Substitutions in a minibinder against a bacterial DUF6922 protein

The target was a bacterial DUF6922 domain-containing protein, or possibly one domain of it. Its largely helical site presented Trp60, Met63, Tyr94, Leu97 and Ile98 as packing surfaces, together with the positively charged Arg67, Arg90 and Arg106.

Target sequence: MAGSSYHGIAMTEQIESKVRNDMKLPEFLFPLFWEYYPETIDIVKHAGPIMDRIMERGSWASMLWLRRTYSKDQLVSFLEKRGNRILPSRELNYWALISGIPPEKRQKWLEKARGRHHVWRGRHSH

Starting minibinder, 89 residues: SLEKLVDEAVKLYQSYDPKSKEDRKKLLKILKKAKVVLKNYMGNMAKDFLKALKKDPKAGKDVMKKFKEMVEVLEEIYEKEEKARKAAQ

Co-folded model of the target and the binder:
Amino acid sequence: MAGSSYHGIAMTEQIESKVRNDMKLPEFLFPLFWEYYPETIDIVKHAGPIMDRIMERGSWASMLWLRRTYSKDQLVSFLEKRGNRILPSRELNYWALISGIPPEKRQKWLEKARGRHHVWRGRHSH
Amino acid sequence: SLEKLVDEAVKLYQSYDPKSKEDRKKLLKILKKAKVVLKNYMGNMAKDFLKALKKDPKAGKDVMKKFKEMVEVLEEIYEKEEKARKAAQ
């Protein structure tokens, strides 16, 4: 250990390369992003895909992280631009409610989400 | 009602005794009610709680952590739905 004159901060050990970039995805989320290289995920740049995956598939811990990481406006923006078209109805109901989407708009989104599960009925004419 | 369910859940969490069969019965009763509420919001949370309880039938630390998280979700759903209901009046 060189540098006893190092800062004079006797309480701190050598700082290793474990210092994280604040823009990196936390390690506990890595399994949720199994088809990517999670270490290359940028929380700011990839906010859309992150919200998509966590809102649809996330565990409770990942959902809490999402809500602490992105603003209410970012959550609303995702829901308006993409989430209302792709999320299953239960997940959409929760995230729209939590994000403060007006009740009338939320119900319209939920009606469309339930209808998405009736994609093809098989062609039957009569 | 959801308010009553939340009140029951909070009280149980605060007083839970892992050695009490009566507290275990209350926990299961609350879980059954919570499954009904959560079916339209987060259906997997009640299933995750049930799975954790099967692994630790005496409802140790891991089960009680999940129970607390479920109570927090129920509280937030109640608050947000009440706010939405009043806004629609």

All structures and binding changes described here were computed predictions, not experimental observations. Each candidate was made by substituting binder residues in the incumbent, the best design so far, and was compared with it.

1. Asn40→Tyr, Met42→Tyr and Glu81→Ser gave a large predicted loss, with no reliable pose. Met42 had packed against target Met63 and Tyr94, Glu81 had formed a salt bridge with target Arg106, and Asn40 had a backbone hydrogen bond to target Asn93. Added bulk or lost charge could have been responsible.

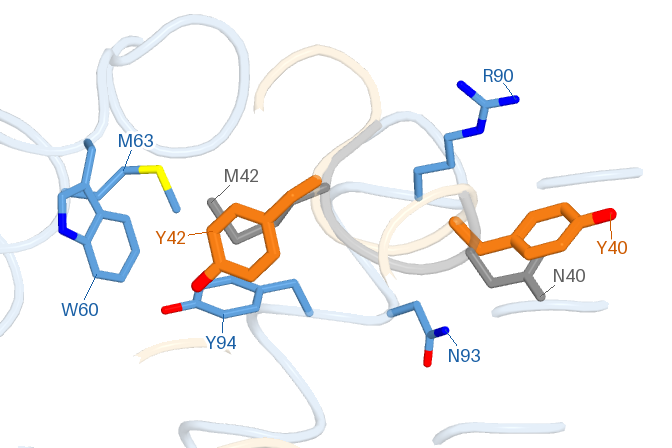
Met42→Tyr and Asn40→Tyr overlaid on the earlier pose near target Met63, Asn93 and Tyr94, with old side chains gray, new ones orange and target residues blue. Each close-up shows one of several predicted models, with close polar atoms joined by dashes; only those that persist from model to model count as bonds in the text.

2. Tyr41→Arg alone caused a large predicted loss. The tyrosine had rested on target Asn93, Tyr94 and Leu97, whereas the variant could not be placed with confidence. A flexible, charged chain was probably a poor replacement for a ring on this mostly nonpolar patch.

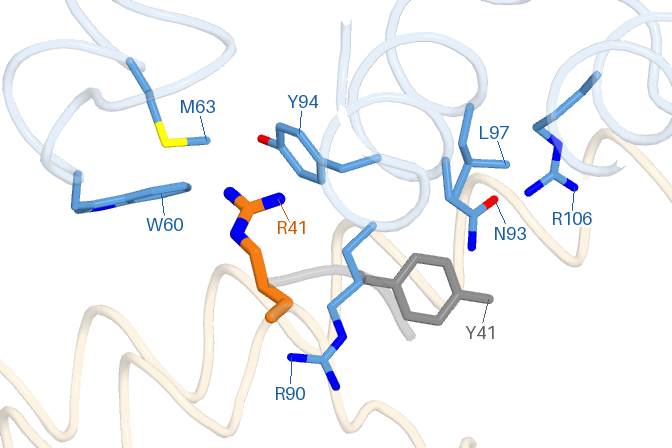
Tyr41→Arg overlaid on the earlier pose near target Asn93, Tyr94 and Leu97.

3. With Gly43→Asn, the predicted loss was large and the pose uncertain. This loop glycine had only grazed target Arg90, so contacts explained little. The loop may have needed backbone angles that glycine adopts most easily.

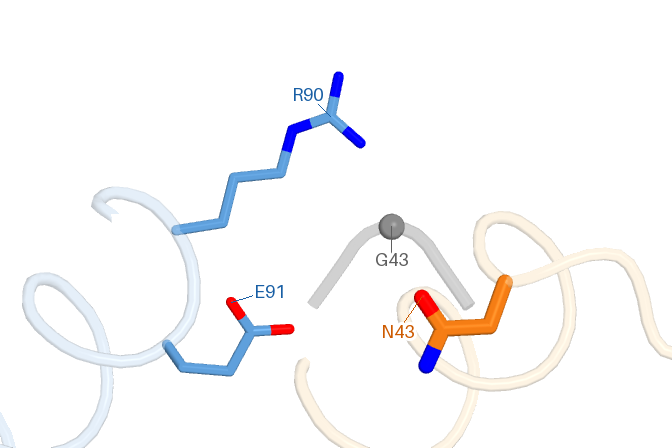
Gly43→Asn overlaid on the earlier pose near target Arg90 and Glu91.

4. Lys35→Gln, Asn40→Asp and Glu82→Lys produced a predicted gain, and all were carried forward. Asp40 kept the backbone hydrogen bond to target Asn93, while positions 35 and 82 made no lasting contact before or after. An acid near target Arg90 may have helped, but its contribution was not isolated.

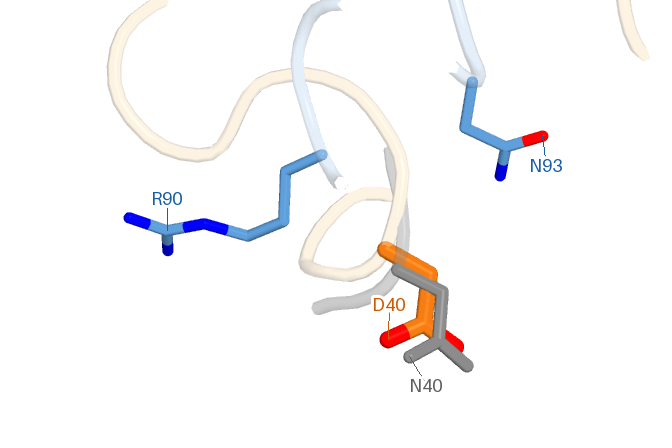
Asn40→Asp beside target Arg90 and Asn93.

5. Lys39→Glu led to a large predicted loss. In the incumbent, Lys39 only brushed target Arg90, and the variant had no dependable pose. Neither that faint contact nor simple charge pairing accounted for the result.

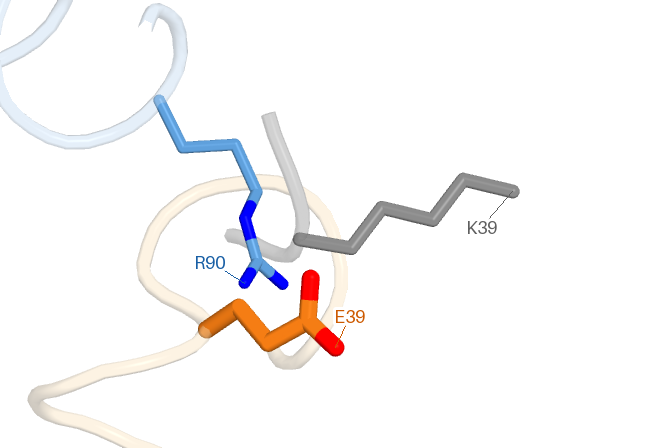
Lys39→Glu overlaid on the earlier pose near target Arg90.

6. Lys39→Phe, Ala46→Ser and Ala88→Leu brought a large predicted loss and left the pose unresolved. Lys39 and Ala46 had been marginal neighbours of target Arg90 and Trp60, respectively, and Ala88 had no steady partner. These sparse contacts pointed to no clear cause.

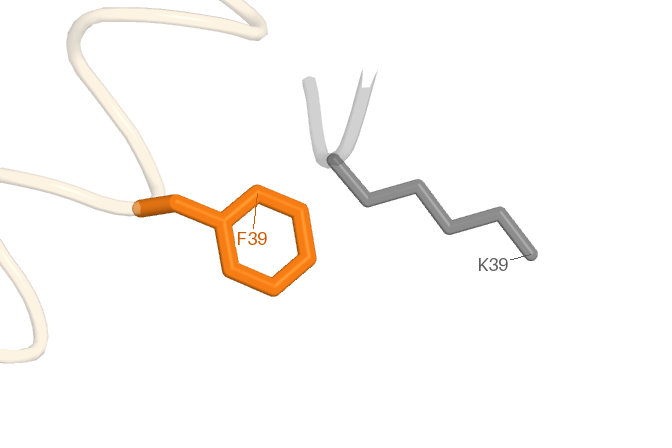
Lys39→Phe overlaid on the earlier pose, with no target residue close enough to draw.

7. For Met45→Arg, Glu69→Asn and Val73→Glu, the predicted loss was large. All three original residues had packed on target Trp60, with Glu69 also hydrogen-bonding to it. No convincing pose emerged, plausibly because charges had replaced nonpolar groups around the tryptophan ring.

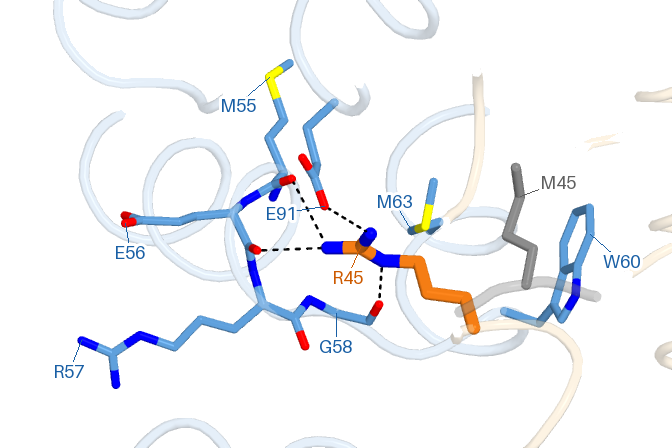
Met45→Arg near target Trp60, Met63 and Glu91.

8. Glu69→Asp, Glu76→Arg and Glu81→Gln resulted in a large predicted loss, without a trustworthy pose. Glu76 and Glu81 had formed salt bridges with target Arg67 and Arg106, respectively. Reversing one charge and neutralizing the other probably undid this pairing, and Asp69 may have been too short to reach target Trp60.

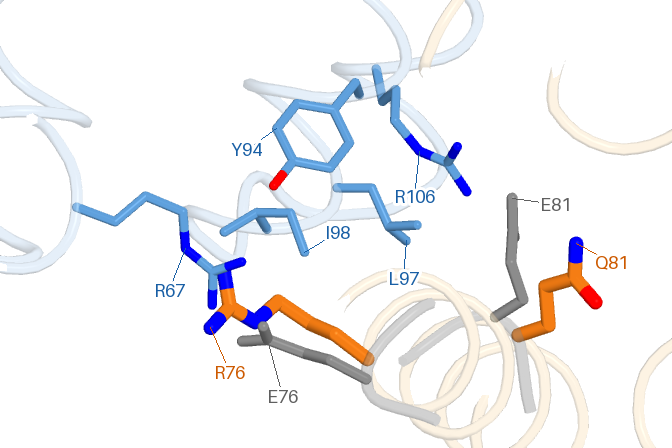
Glu76→Arg and Glu81→Gln overlaid on the earlier pose near target Arg67 and Arg106.

9. Ala52→Glu yielded a large predicted gain and joined the incumbent. Neither side chain consistently touched the target, so the effect appeared indirect. Met45 gained a backbone-to-backbone hydrogen bond with target Trp60, and Ala46 now packed on that residue. Meanwhile, Asp40 lost its bond to target Asn93, and Tyr41 ceased packing on target Asn93 and Tyr94. A closer fit around the tryptophan may have outweighed these losses.

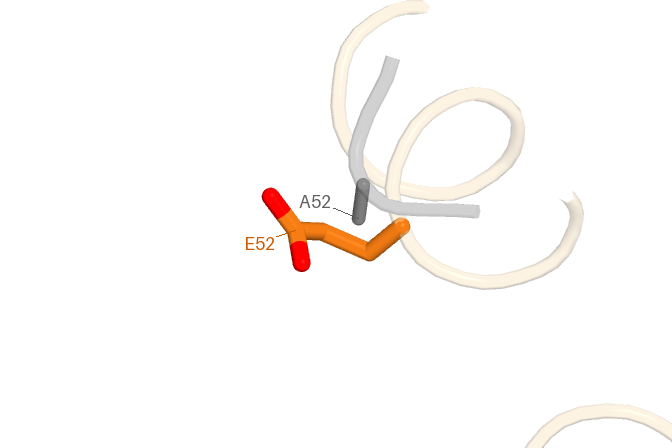
Ala52→Glu, with no target residue close enough to draw.

10. Gly43→Ser, Lys80→Tyr and Glu81→Asp incurred a large predicted loss, and docking became uncertain. Lys80 had packed on target Leu97 and Ile98 despite the like charge of target Lys72 nearby. A ring may have fitted poorly there, although replacing the loop glycine or shortening the acid facing target Arg106 could also have mattered.

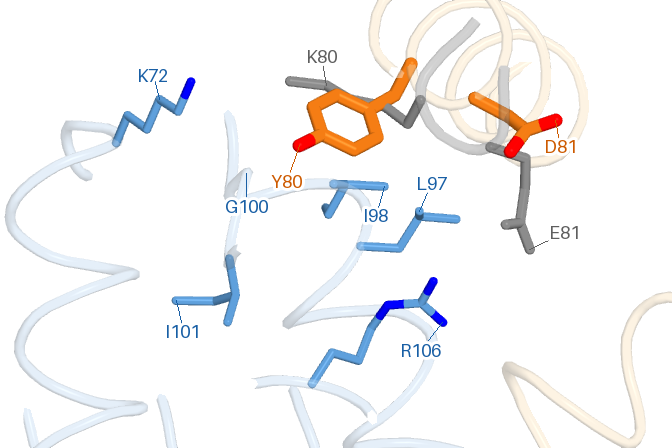
Lys80→Tyr and Glu81→Asp near target Lys72, Leu97, Ile98 and Arg106.

11. Gly43→Gln, Glu69→Val and Ile77→Leu gave a large predicted loss, with no settled pose. Valine could not supply Glu69's side-chain hydrogen bond to target Trp60, and leucine changed the shape that had packed on target Tyr94. The glycine's removal alone might have sufficed, as in candidate 3.

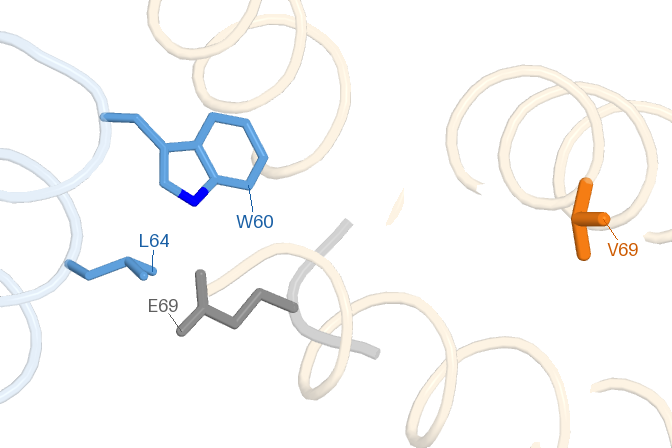
Glu69→Val overlaid on the earlier pose near target Trp60 and Leu64.

12. Met42→Phe, Lys80→Glu and Ala84→Leu produced a large predicted loss. Phe42 retained methionine's partners, target Trp60, Met63 and Tyr94, and Leu84 still met target Pro103, but Glu80 lost the packing on target Ile98. Met45 gave up its backbone bond to target Trp60 and its contacts with target Tyr94 and Trp95. New packing of Met45 on target Trp60 and Tyr41 on target Tyr94 apparently did not compensate.

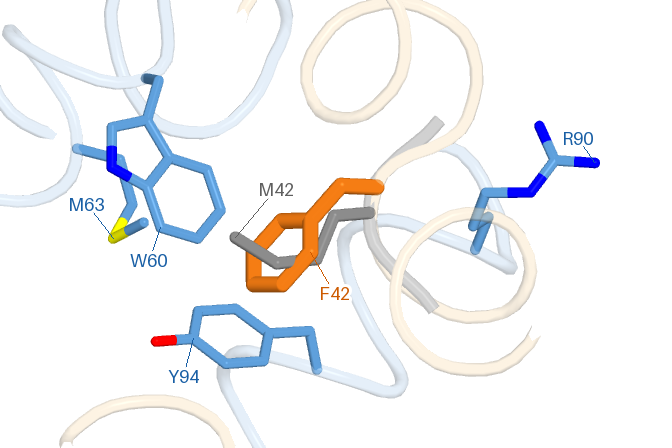
Met42→Phe among target Trp60, Met63, Arg90 and Tyr94.

13. Combining Met70→Ile, Glu76→Trp and Lys80→Leu led to a large predicted loss and an unreliable pose. Met70 had scarcely reached target Trp60. The likelier cost lay beside target Ile98, where both other residues had packed and where tryptophan could not reproduce the salt bridge to target Arg67.

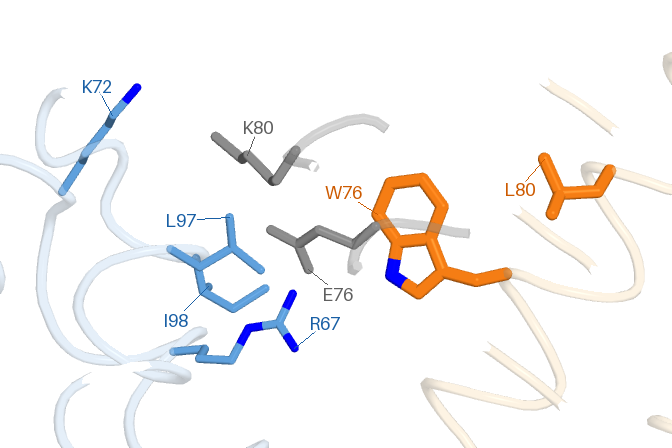
Glu76→Trp and Lys80→Leu overlaid on the earlier pose near target Arg67, Leu97 and Ile98.

14. Phe49→Trp, Lys80→Gln and Glu81→Pro caused a large predicted loss. The binder adopted a different pose, in which these positions no longer held target Trp60, Leu97, Ile98 or Arg106. Proline may have distorted the fourth helix, and the larger ring may have crowded the target's tryptophan.

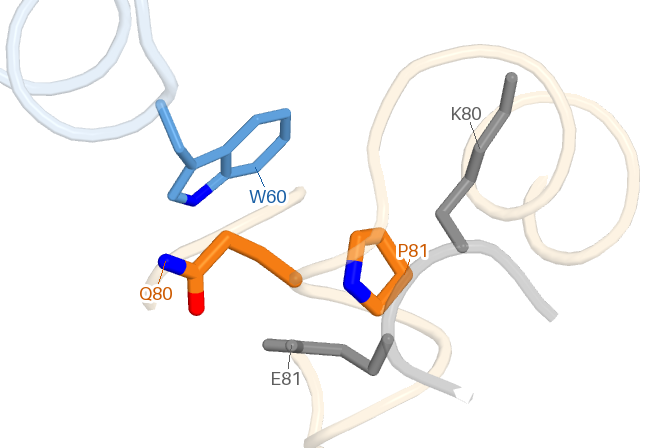
Lys80→Gln and Glu81→Pro, with the old binder overlaid on the new pose and target Trp60 drawn.

15. With Glu22→Asp, Met45→Ala and Phe49→Tyr, a large predicted loss followed, and no pose was assured. Glu22 had lain outside the interface. Alanine probably could not replace Met45's packing on target Met63, Tyr94 and Trp95, while tyrosine added a polar hydroxyl to a ring that had met target Trp60.

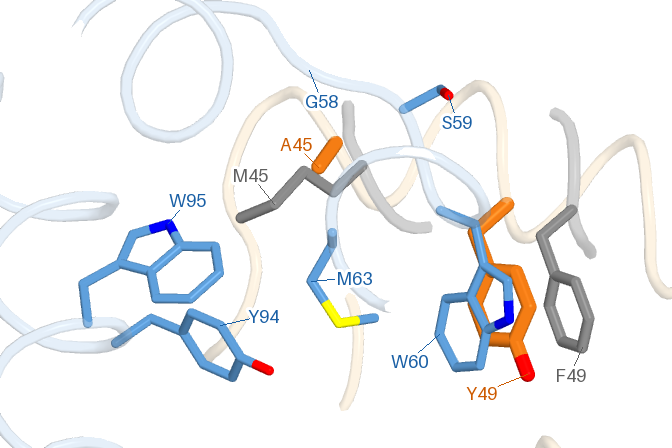
Met45→Ala and Phe49→Tyr overlaid on the earlier pose near target Trp60, Met63, Tyr94 and Trp95.

16. Asp40→Asn, Phe49→Ala and Lys80→Trp brought a large predicted loss. Asp40 had only skimmed target Arg90. The lack of a credible pose more plausibly reflected removing a ring from beside target Trp60 or forcing one against target Leu97 and Ile98.

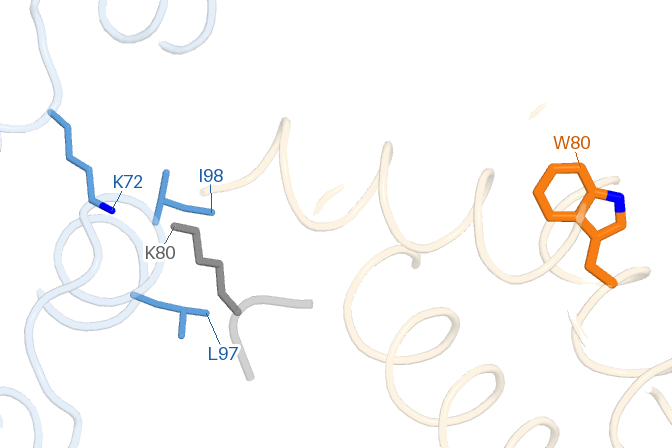
Lys80→Trp overlaid on the earlier pose near target Lys72, Leu97 and Ile98.

17. Tyr41→Trp by itself gave a large predicted loss. The pose shifted, and positions 41 and 81 both lost their packing on target Leu97, as did Ala46 on target Trp60. Taken with the arginine result, this suggested that tyrosine's particular size and shape mattered.

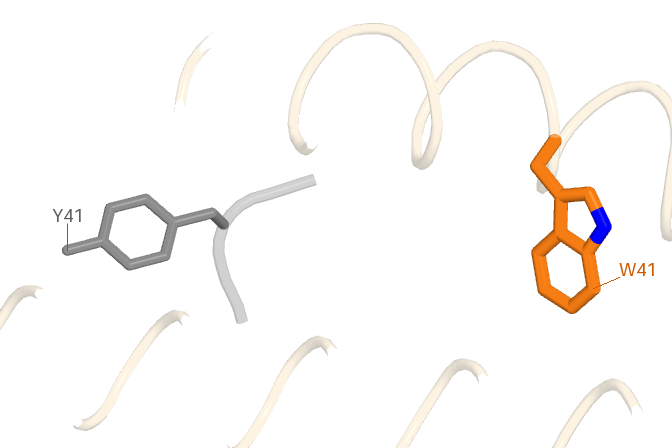
Tyr41→Trp, with the old binder overlaid on the new pose and no target residue close enough to draw.

18. For Glu76→Gln, the predicted loss was large and the pose indeterminate. Glutamine preserved the approximate shape that had packed on target Ile98 but lacked the charge for a salt bridge to target Arg67. This implied a need for the acid, consistent with the candidates carrying arginine or tryptophan here.

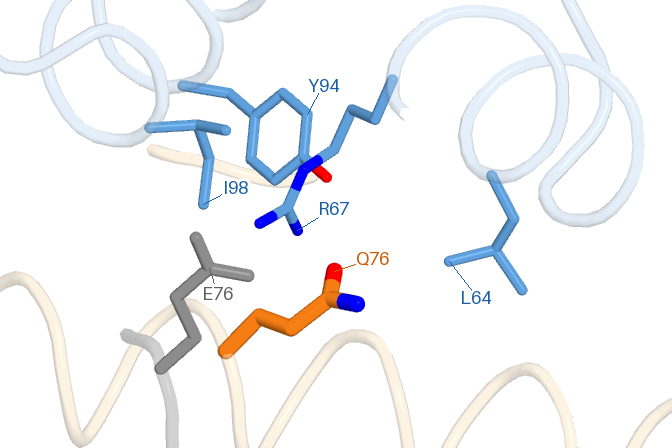
Glu76→Gln near target Leu64, Arg67, Tyr94 and Ile98.

19. Lys39→Glu, Pro57→Val and Ala88→Leu delivered a predicted gain and were retained. Leu88 packed on target Pro103, Glu104 and Gln107, where alanine had made no steady contact. Position 39 still grazed target Arg90, position 57 stayed off the interface, and Met45 lost its packing on target Tyr94 and Trp95. The leucine's added reach was a plausible cause but was not isolated. Both Glu39 and Leu88 had appeared in earlier predicted losses, suggesting that context mattered.

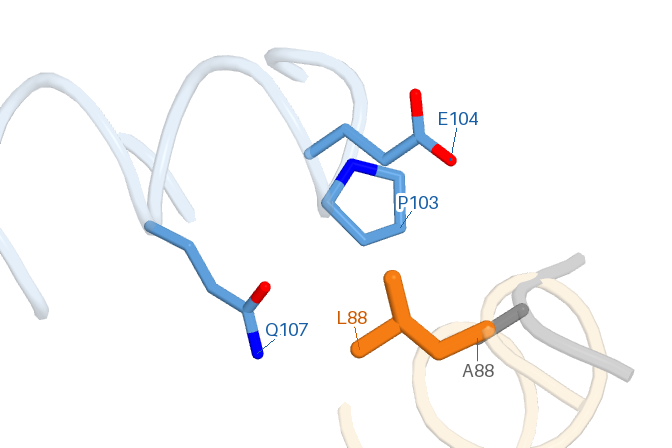
Ala88→Leu beside target Pro103, Glu104 and Gln107.

Candidate 19 was the best design overall, with a large predicted gain over the start and a confidently modelled interface. It carried Lys35→Gln, Lys39→Glu, Asn40→Asp, Ala52→Glu, Pro57→Val, Glu82→Lys and Ala88→Leu.

Final sequence: SLEKLVDEAVKLYQSYDPKSKEDRKKLLKILKKAQVVLEDYMGNMAKDFLKELKKDVKAGKDVMKKFKEMVEVLEEIYEKEKKARKALQ

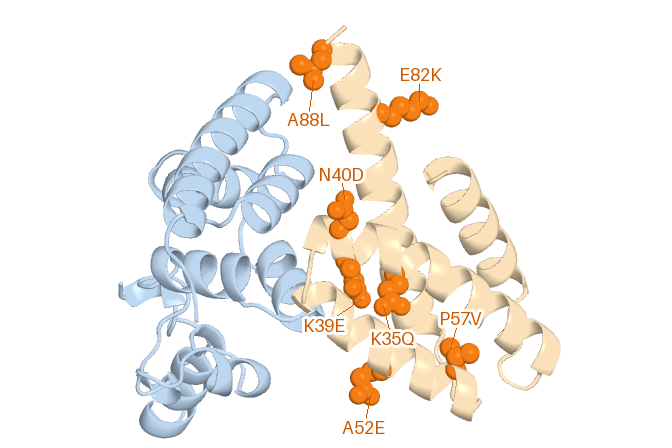
The final complex, with the target pale blue, the binder pale orange and side chains that differ from the start as orange spheres.

The predictions favored a mostly nonpolar enclosure for target Trp60, formed by binder Leu38, Met42, Ala46, Phe49 and Val73, with hydrogen bonds from Glu69 and the Met45 backbone. Along the target's Tyr94, Leu97 and Ile98, they favored the binder's aromatic Tyr41, branched Ile77 and long-chained Lys80. Binder glutamates at 76 and 81 paired with target Arg67 and Arg106, and Leu88 extended the packing around target Pro103.

The clearest changes to avoid, each tested alone, were neutralizing binder Glu76, replacing Tyr41 with arginine or tryptophan, and exchanging Gly43 for asparagine. Evidence against new charges around target Trp60, or bulky rings at binder positions 42 and 80, came only from combined substitutions. The predictions also favored glutamate at binder position 52, although it made no steady contact with the target.